The target was a glycine cleavage system transcriptional repressor from Nevskiaceae, or possibly one domain of it. Its site combined an acidic helix face with neighbouring strands and loops bearing both hydrophobic and charged side chains.

Target sequence: MSAQDSLLSISVLARARANIPLELFRAIRERGCEVEDCRIAPIGDRLAANLVVSGNWSALGRLETALPGIAQKLDLQVRFERCGPREQNPEFRPYAADVIAPQQPDLLVHLLEFFASQDVEVAEISTQKYASNYTGAEMCSVQMVLHVPVNQHPQALRESFMDLCDDLNADGMLDPIKT

Starting minibinder, 94 residues: SPINRESTRPTLAELGGPSGDRYFYKKTMFYLRRHGVELPSERVAKALAADLLRAVERSDDDELDAAFDAVLARHFPDDPAVRAAARAAVSGLR

In silico complex, binder last:
């Protein structure tokens, strides 16, 4: 185990129940650990959670030992492993992309291919499907958090993004995130 | 996690030139579509967006809502429901 593996990564999948986030955080805190980073969201009829946890070596060891029992008590699927902190990235500025398009099978693939081609990291993705209240058409809404290199030309990136959206029959925005 | 965005009101630098005009048009279409407003043609949509852009360029912040209202009254004179939806939509341009 490298000296940089001083954190604990935890992934959780469970049937969605309102009490799971609270019970999970309590179990972590009761063992002297802290949640450093966390993403929890419903996925279908499941709840998915991904966490990074810190603590001294014995606290993390107690948590690792306890996690199988916590998983059984709360009826969770849990994976965990030691990890390091996220490396500091080169200089970037955070951007948000928002896209609304008719439902289509490769929408996310096209968006991801585009940003990869521009050397833009996609940090987060969220999607929703809905029926338009006005037309009844099946629609997809996509929100992305992006890490755009500071040496990127934002207006040129926006122009290329608008071209992509036109090709997808989509409407999209690409704006900096206030930090 | 919640995404905090910068103000959607374009700066004067962002409004300059064809790229700024194109992006303002695309933002306008995004918000109209989000609020369920459909326009009959690209020509009509561009005319609306151009009028909204002129309102942004010519109005102080405290006058902008009234300028948007005037634009929407001209473009949707006989459809109060569509005008109301468009009014909600263009608030995203502030």

The binder initially met this site mainly through its N-terminal loop and second helix. Each mutant was made from, and compared with, the best design so far, called the parent. All structures and binding changes described here were computational predictions, not experimental observations.

## Mutant 1: Arg34

Swapping binder Arg34 to Ile lowered computed binding. In helix 2, the arginine had rested against target Ile100, whereas the mutant could not be placed reliably. A hydrophobic neighbour was apparently not enough to make a shorter, branched side chain suitable.

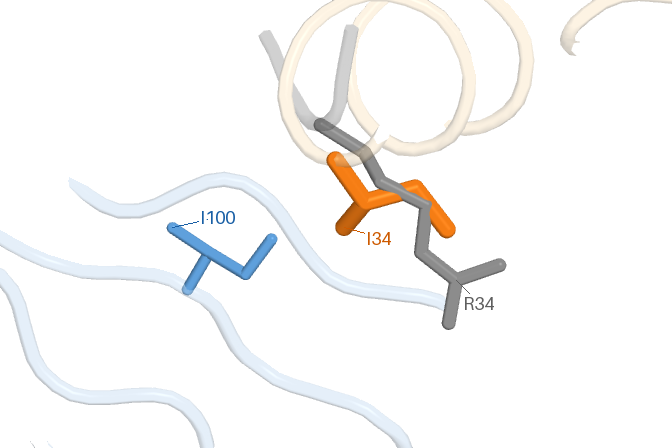
Arg34 to Ile near target Ile100, with the old side chain gray, the new one orange and target residues blue. Dashes in these pictures mark polar contacts in a single prediction; some don't hold up in repeat predictions, and the text doesn't count them.

## Mutant 2: Tyr31

Changing Tyr31 to Met weakened the modelled interaction. This helix 2 tyrosine had lain against target Met173, and no dependable binding arrangement emerged without it. Flexible methionine may have been a poor substitute for a flat ring.

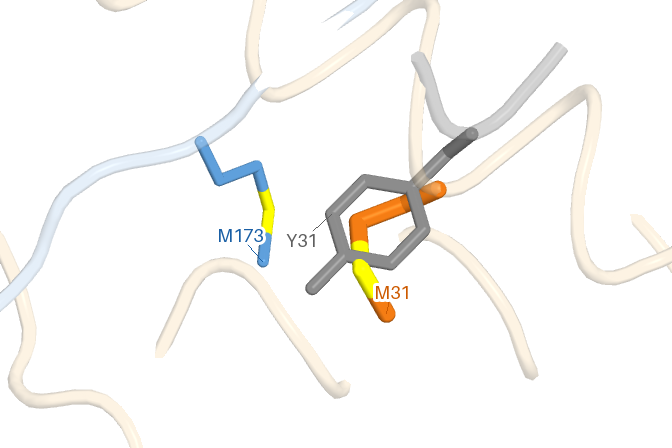
Tyr31 to Met beside target Met173.

## Mutant 3: Tyr23

The Tyr23 to Met swap was computed to be unfavorable. From helix 2, tyrosine had contacted target Arg158, Met162 and Asp175, hydrogen bonding to Asp175 and the Leu174 backbone. Methionine lacks both ring and hydroxyl, which may explain why the mutant's placement was uncertain.

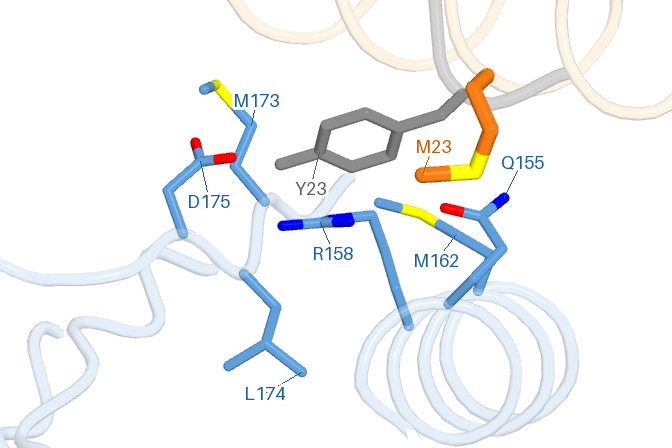
Tyr23 to Met among target Arg158, Met162, Leu174 and Asp175.

## Mutant 4: Tyr23

With Tyr23 to Glu, the design was less likely to bind, by the model. No convincing complex formed. Glutamate, like methionine, removed the ring and hydroxyl, and its charge may also have repelled target Asp175. The starting design remained the parent.

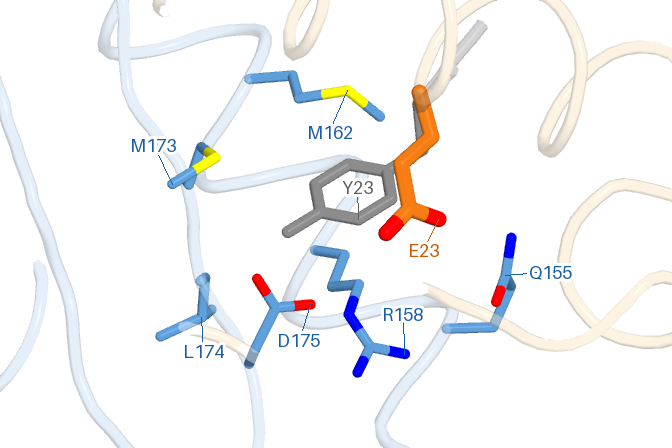
Tyr23 to Glu among target Arg158, Met162, Leu174 and Asp175.

## Mutant 5: Asn4

Swapping Asn4 to Gln raised computed binding. This loop position kept its backbone hydrogen bond with target Lys178 and now also packed against that residue, plausibly through glutamine's extra length. Binder Leu15 gained contact with target Gln155. Meanwhile, binder Tyr23 lost contact with target Met162, and both Tyr23 and Arg33 lost hydrogen bonds to the target backbone. Gln4 was carried forward.

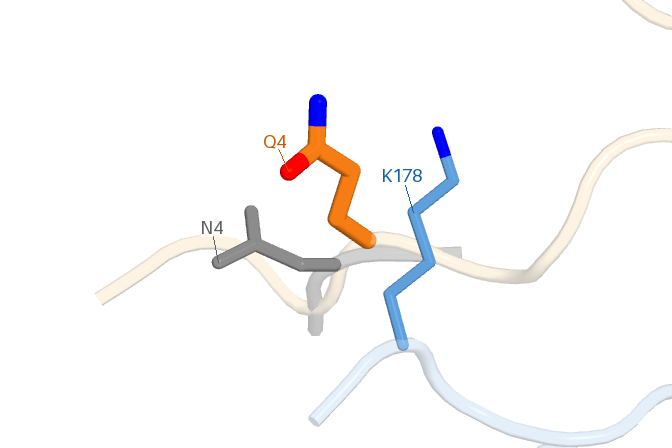
Asn4 to Gln beside target Lys178.

## Mutant 6: Ser19 and Arg22

Together, Ser19 to Arg and Arg22 to Lys made the modelled interaction much weaker. In the parent's helix 2, Ser19 only grazed target Glu159, while Arg22 formed salt bridges with target Glu159, Asp163 and Asp166 and lay against Met162. The mutant had no reliable placement. Lysine may not span that acidic cluster as arginine's broad guanidinium group can, but neither swap was tested alone.

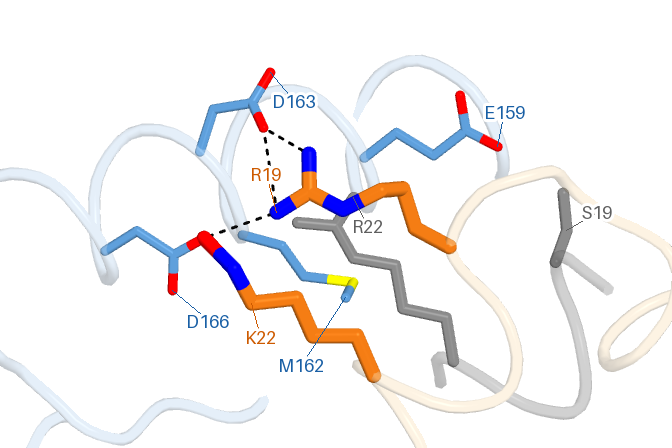
Ser19 to Arg and Arg22 to Lys near target Glu159, Met162, Asp163 and Asp166.

## Mutant 7: Arg22 and Tyr31

Combining Arg22 to His with Tyr31 to Ile sent computed binding sharply down. The bound arrangement became uncertain. Short, mostly neutral histidine probably could not maintain the salt bridges to the acidic helix, while isoleucine removed the ring beside target Met173. Either swap could have been responsible.

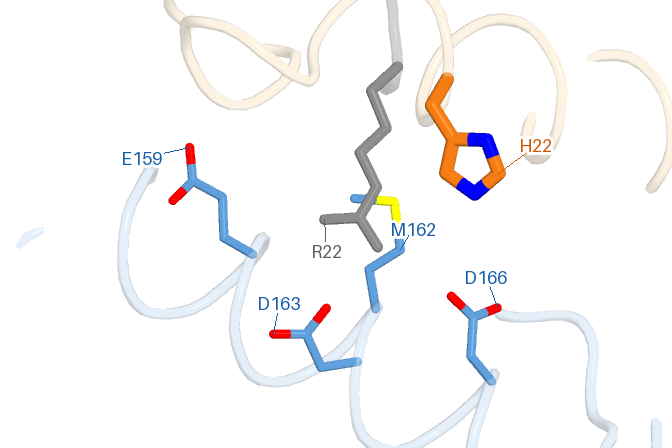
Arg22 to His near target Glu159, Met162, Asp163 and Asp166.

## Mutant 8: Arg5

Changing Arg5 to Tyr made the modelled interaction much stronger. The loop arginine had formed a salt bridge with target Asp98 and touched Met173 and Asp175. Tyrosine hydrogen bonded to Asp98 instead, kept the other contacts and added target Ala96 and Ile177. Binder Ile3 also reached target Ala96 and Gln143. The ring seemingly suited this partly hydrophobic surface while still offering the aspartate a polar partner. This mutant became the parent.

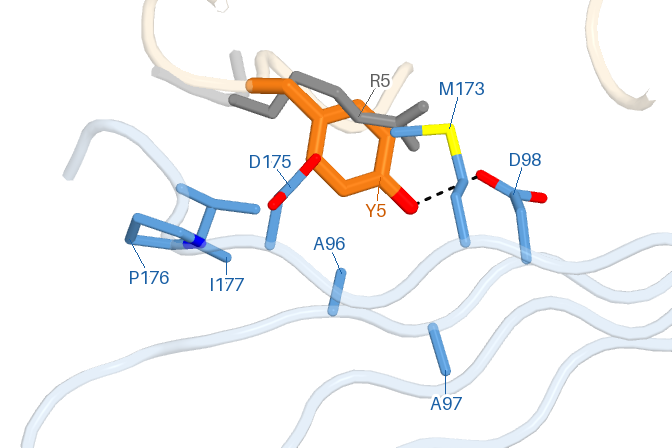
Arg5 to Tyr among target Ala96, Asp98, Met173, Asp175 and Ile177.

## Mutant 9: Arg33 and Glu38

The pair Arg33 to Glu and Glu38 to Phe was computed to be unfavorable. Position 33, in helix 2, stayed against target Ile100 but traded its salt bridge with Asp171 for a hydrogen bond to Tyr130. Loop position 38 touched target Tyr134 either way. Among other shifts, binder Glu14 gained a salt bridge with target Arg158, and binder Arg22 lost its bridge to Glu159. Charge reversal near Asp171 was a plausible cause, though it was not isolated.

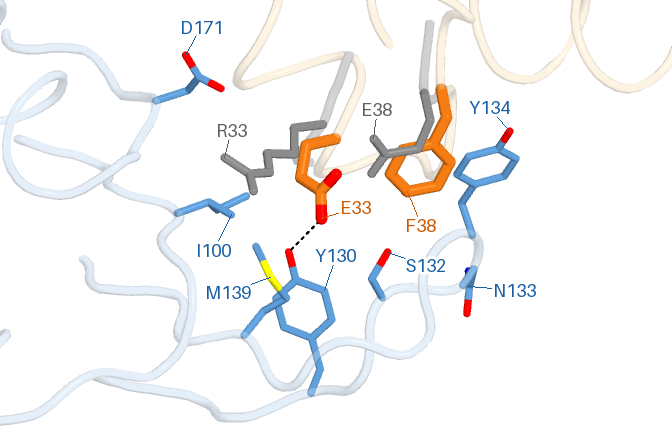
Arg33 to Glu and Glu38 to Phe near target Ile100, Tyr130, Tyr134 and Asp171.

## Mutant 10: Ala81

Swapping Ala81 to Glu left computed binding essentially unchanged. Neither residue at this helix 5 position made lasting contact with the target, although a few contacts shifted elsewhere. The swap was not kept.

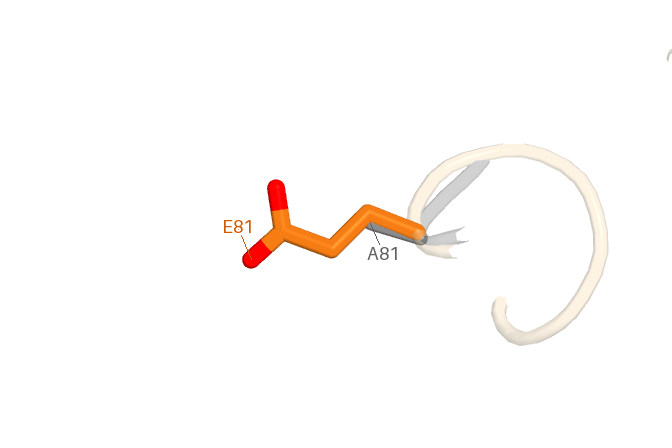
Ala81 to Glu, with no target residue near enough to draw.

## Mutant 11: Leu15

With Leu15 to Val, the design was far less likely to bind, by the model. In helix 1, leucine had sat against target Gln155, whereas valine only brushed Gln155 and Arg158. Binder Glu14 also lost its hydrogen bond to Gln155, and binder Gln4 its packing against target Lys178. Valine's shorter reach and lower helix propensity may both have mattered.

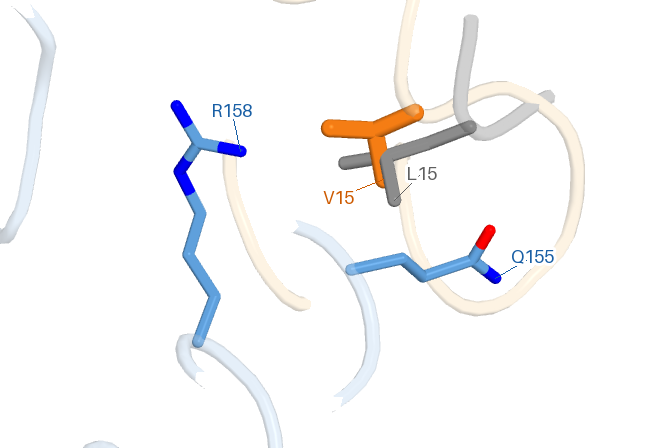
Leu15 to Val near target Gln155 and Arg158.

## Mutant 12: Lys26

Changing Lys26 to Val greatly weakened the modelled interaction. The helix 2 lysine had run along target Met162 and formed a salt bridge with Asp166. Valine offered neither the length nor the charge, a likely reason that no trustworthy complex emerged.

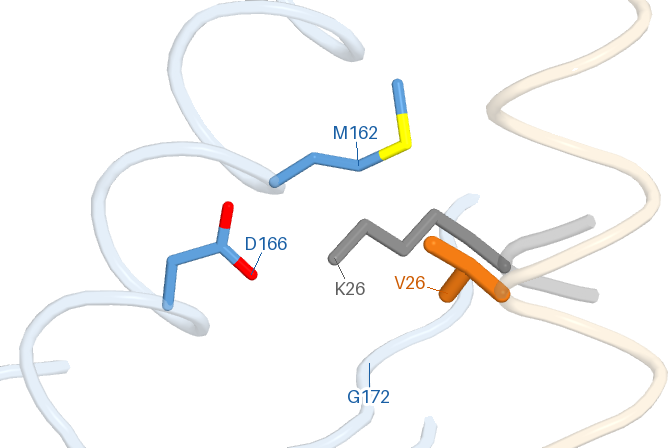
Lys26 to Val near target Met162, Asp166 and Gly172.

## Mutant 13: Glu6 and Ala81

When Glu6 to Val was paired with Ala81 to Glu, computed binding fell steeply. Loop residue Glu6 had rested on target Pro176 and shared a backbone hydrogen bond with it, but the mutant could not be positioned with confidence. Because Ala81 to Glu alone had been neutral, Val6 was the likelier cause, perhaps by disturbing the loop's fit.

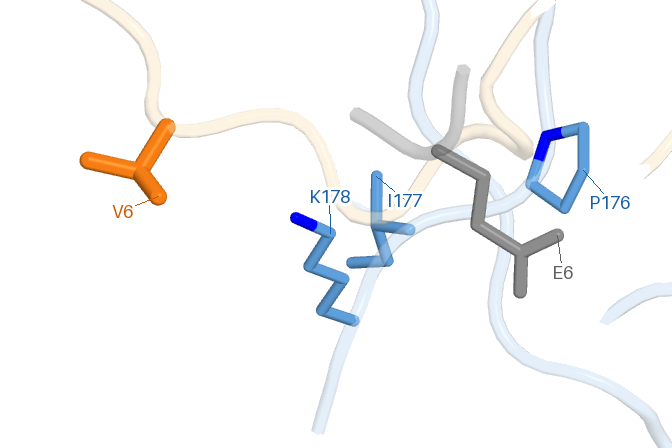
Glu6 to Val, overlaid on the parent's pose, beside target Pro176, Ile177 and Lys178.

## Mutant 14: Arg22

The Arg22 to Ala swap was computed to be highly unfavorable. It removed the side chain that had engaged target Glu159, Met162, Asp163 and Asp166, and left the binding mode unresolved. This single swap showed that Arg22 mattered in its own right, consistent with the mutants carrying lysine or histidine there.

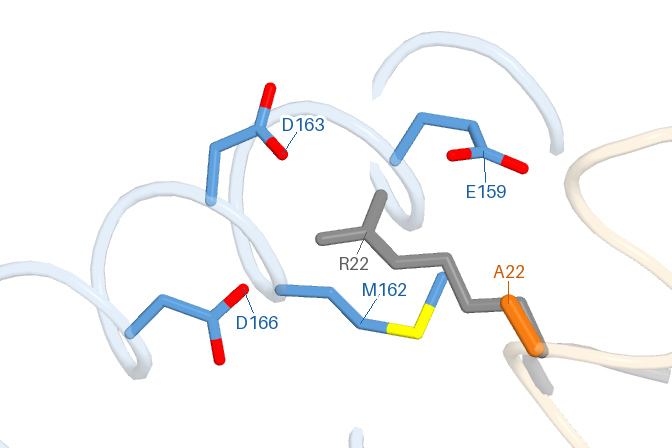
Arg22 to Ala, overlaid on the parent's pose, near target Glu159, Met162, Asp163 and Asp166.

## Mutant 15: Tyr31

Trimming Tyr31 to Ala drove computed binding far down. The ring that had covered target Met173 was gone, and no reliable complex was predicted. Together with the methionine and isoleucine mutants, this suggested a need for aromatic bulk beyond simple hydrophobicity.

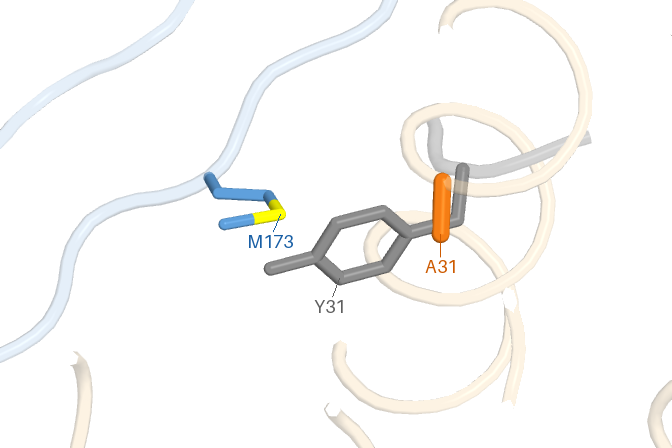
Tyr31 to Ala beside target Met173.

## Mutant 16: Thr11 and Gly20

With Thr11 to Ile and Gly20 to Ala, the design was more likely to bind, by the model. In helix 1, threonine had only skimmed target Arg158 and Asp175, whereas isoleucine settled against Pro176. Position 20 had no persistent target contact before or after. Added hydrophobic packing, stabilization of helix 2 by alanine, or both could explain the gain. Both swaps entered the parent.

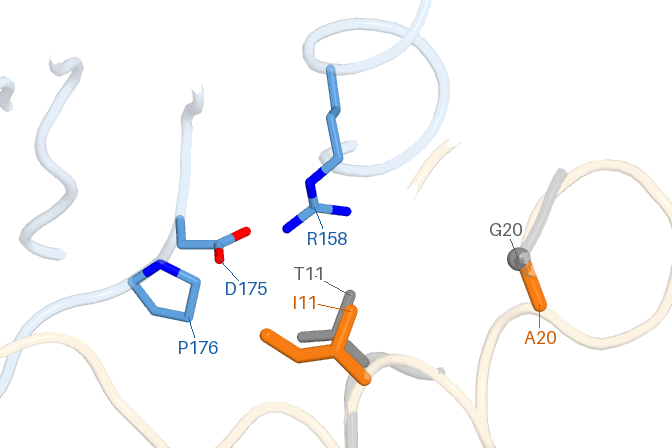
Thr11 to Ile and Gly20 to Ala, with target Arg158, Asp175 and Pro176.

## Mutant 17: Glu14

After the Glu14 to Gln swap, the modelled interaction was about as strong as before. Both helix 1 side chains made only glancing contact with target Gln155, so the charge seemed to matter little. The parent was retained.

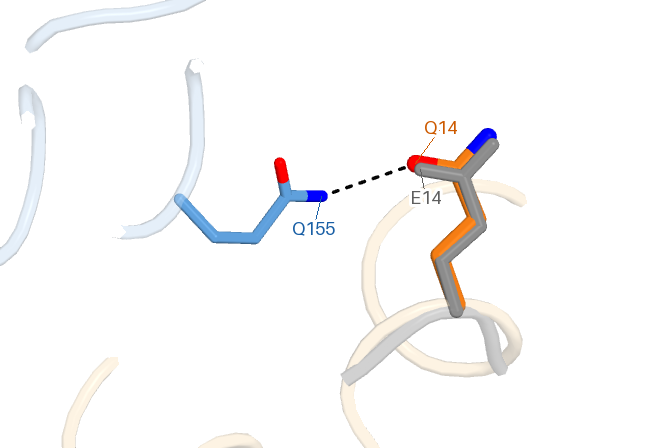
Glu14 to Gln near target Gln155.

## Mutant 18: Tyr5 and Glu6

Combining Tyr5 to Trp with Glu6 to Met lowered computed binding greatly. Tryptophan kept tyrosine's packing partners but touched target Asp98 without hydrogen bonding to it. Met6 preserved glutamate's contacts, while binder Phe30 lost contact with target Val99. The missing hydrogen bond or the lost charge near target Lys178 may have contributed, but these modest changes did not clearly explain so large a drop.

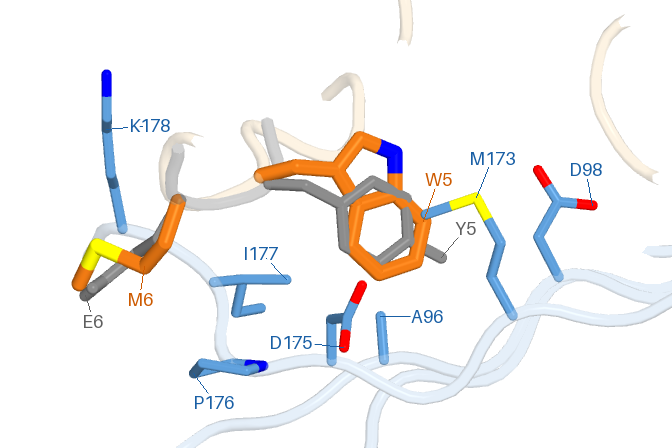
Tyr5 to Trp and Glu6 to Met near target Asp98, Met173, Pro176, Ile177 and Lys178.

## Final design and the target's preferences

The best design was mutant 16, carrying Asn4 to Gln, Arg5 to Tyr, Thr11 to Ile and Gly20 to Ala. Its computed binding was far above that of the start, and its interface was predicted with confidence.

Final sequence: SPIQYESTRPILAELGGPSADRYFYKKTMFYLRRHGVELPSERVAKALAADLLRAVERSDDDELDAAFDAVLARHFPDDPAVRAAARAAVSGLR

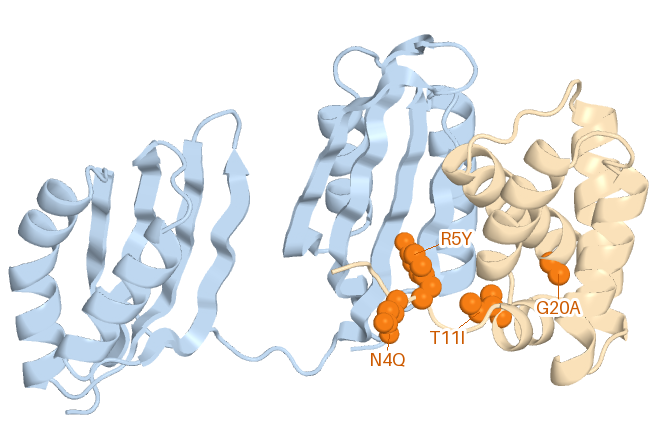
The final complex, with the target pale blue, the binder pale orange and side chains that differ from the start as orange spheres.

In the binder's N-terminal loop, the predictions favored Gln4 and Glu6, backbone-bonded to target Lys178 and Pro176, and especially Tyr5, which combined ring packing with a hydrogen bond to target Asp98. In helix 1, they favored leucine's reach at position 15, and hydrophobic Ile11, tested only alongside Ala20.

Along helix 2, they favored long, positive side chains facing the target's acids: Arg22 and Lys26 against the acidic helix, and probably Arg33 at Asp171. They also favored tyrosine at positions 23 and 31, and arginine over isoleucine at 34. Binder Lys27 paired with target Asp175 and binder Phe30 packed broadly across the strands, but neither was varied.

The predictions argued against shortening these contact residues, removing their rings or placing acids opposite the target's acids. Branched valine or isoleucine fared poorly at positions 15, 26 and 34, and probably at 6.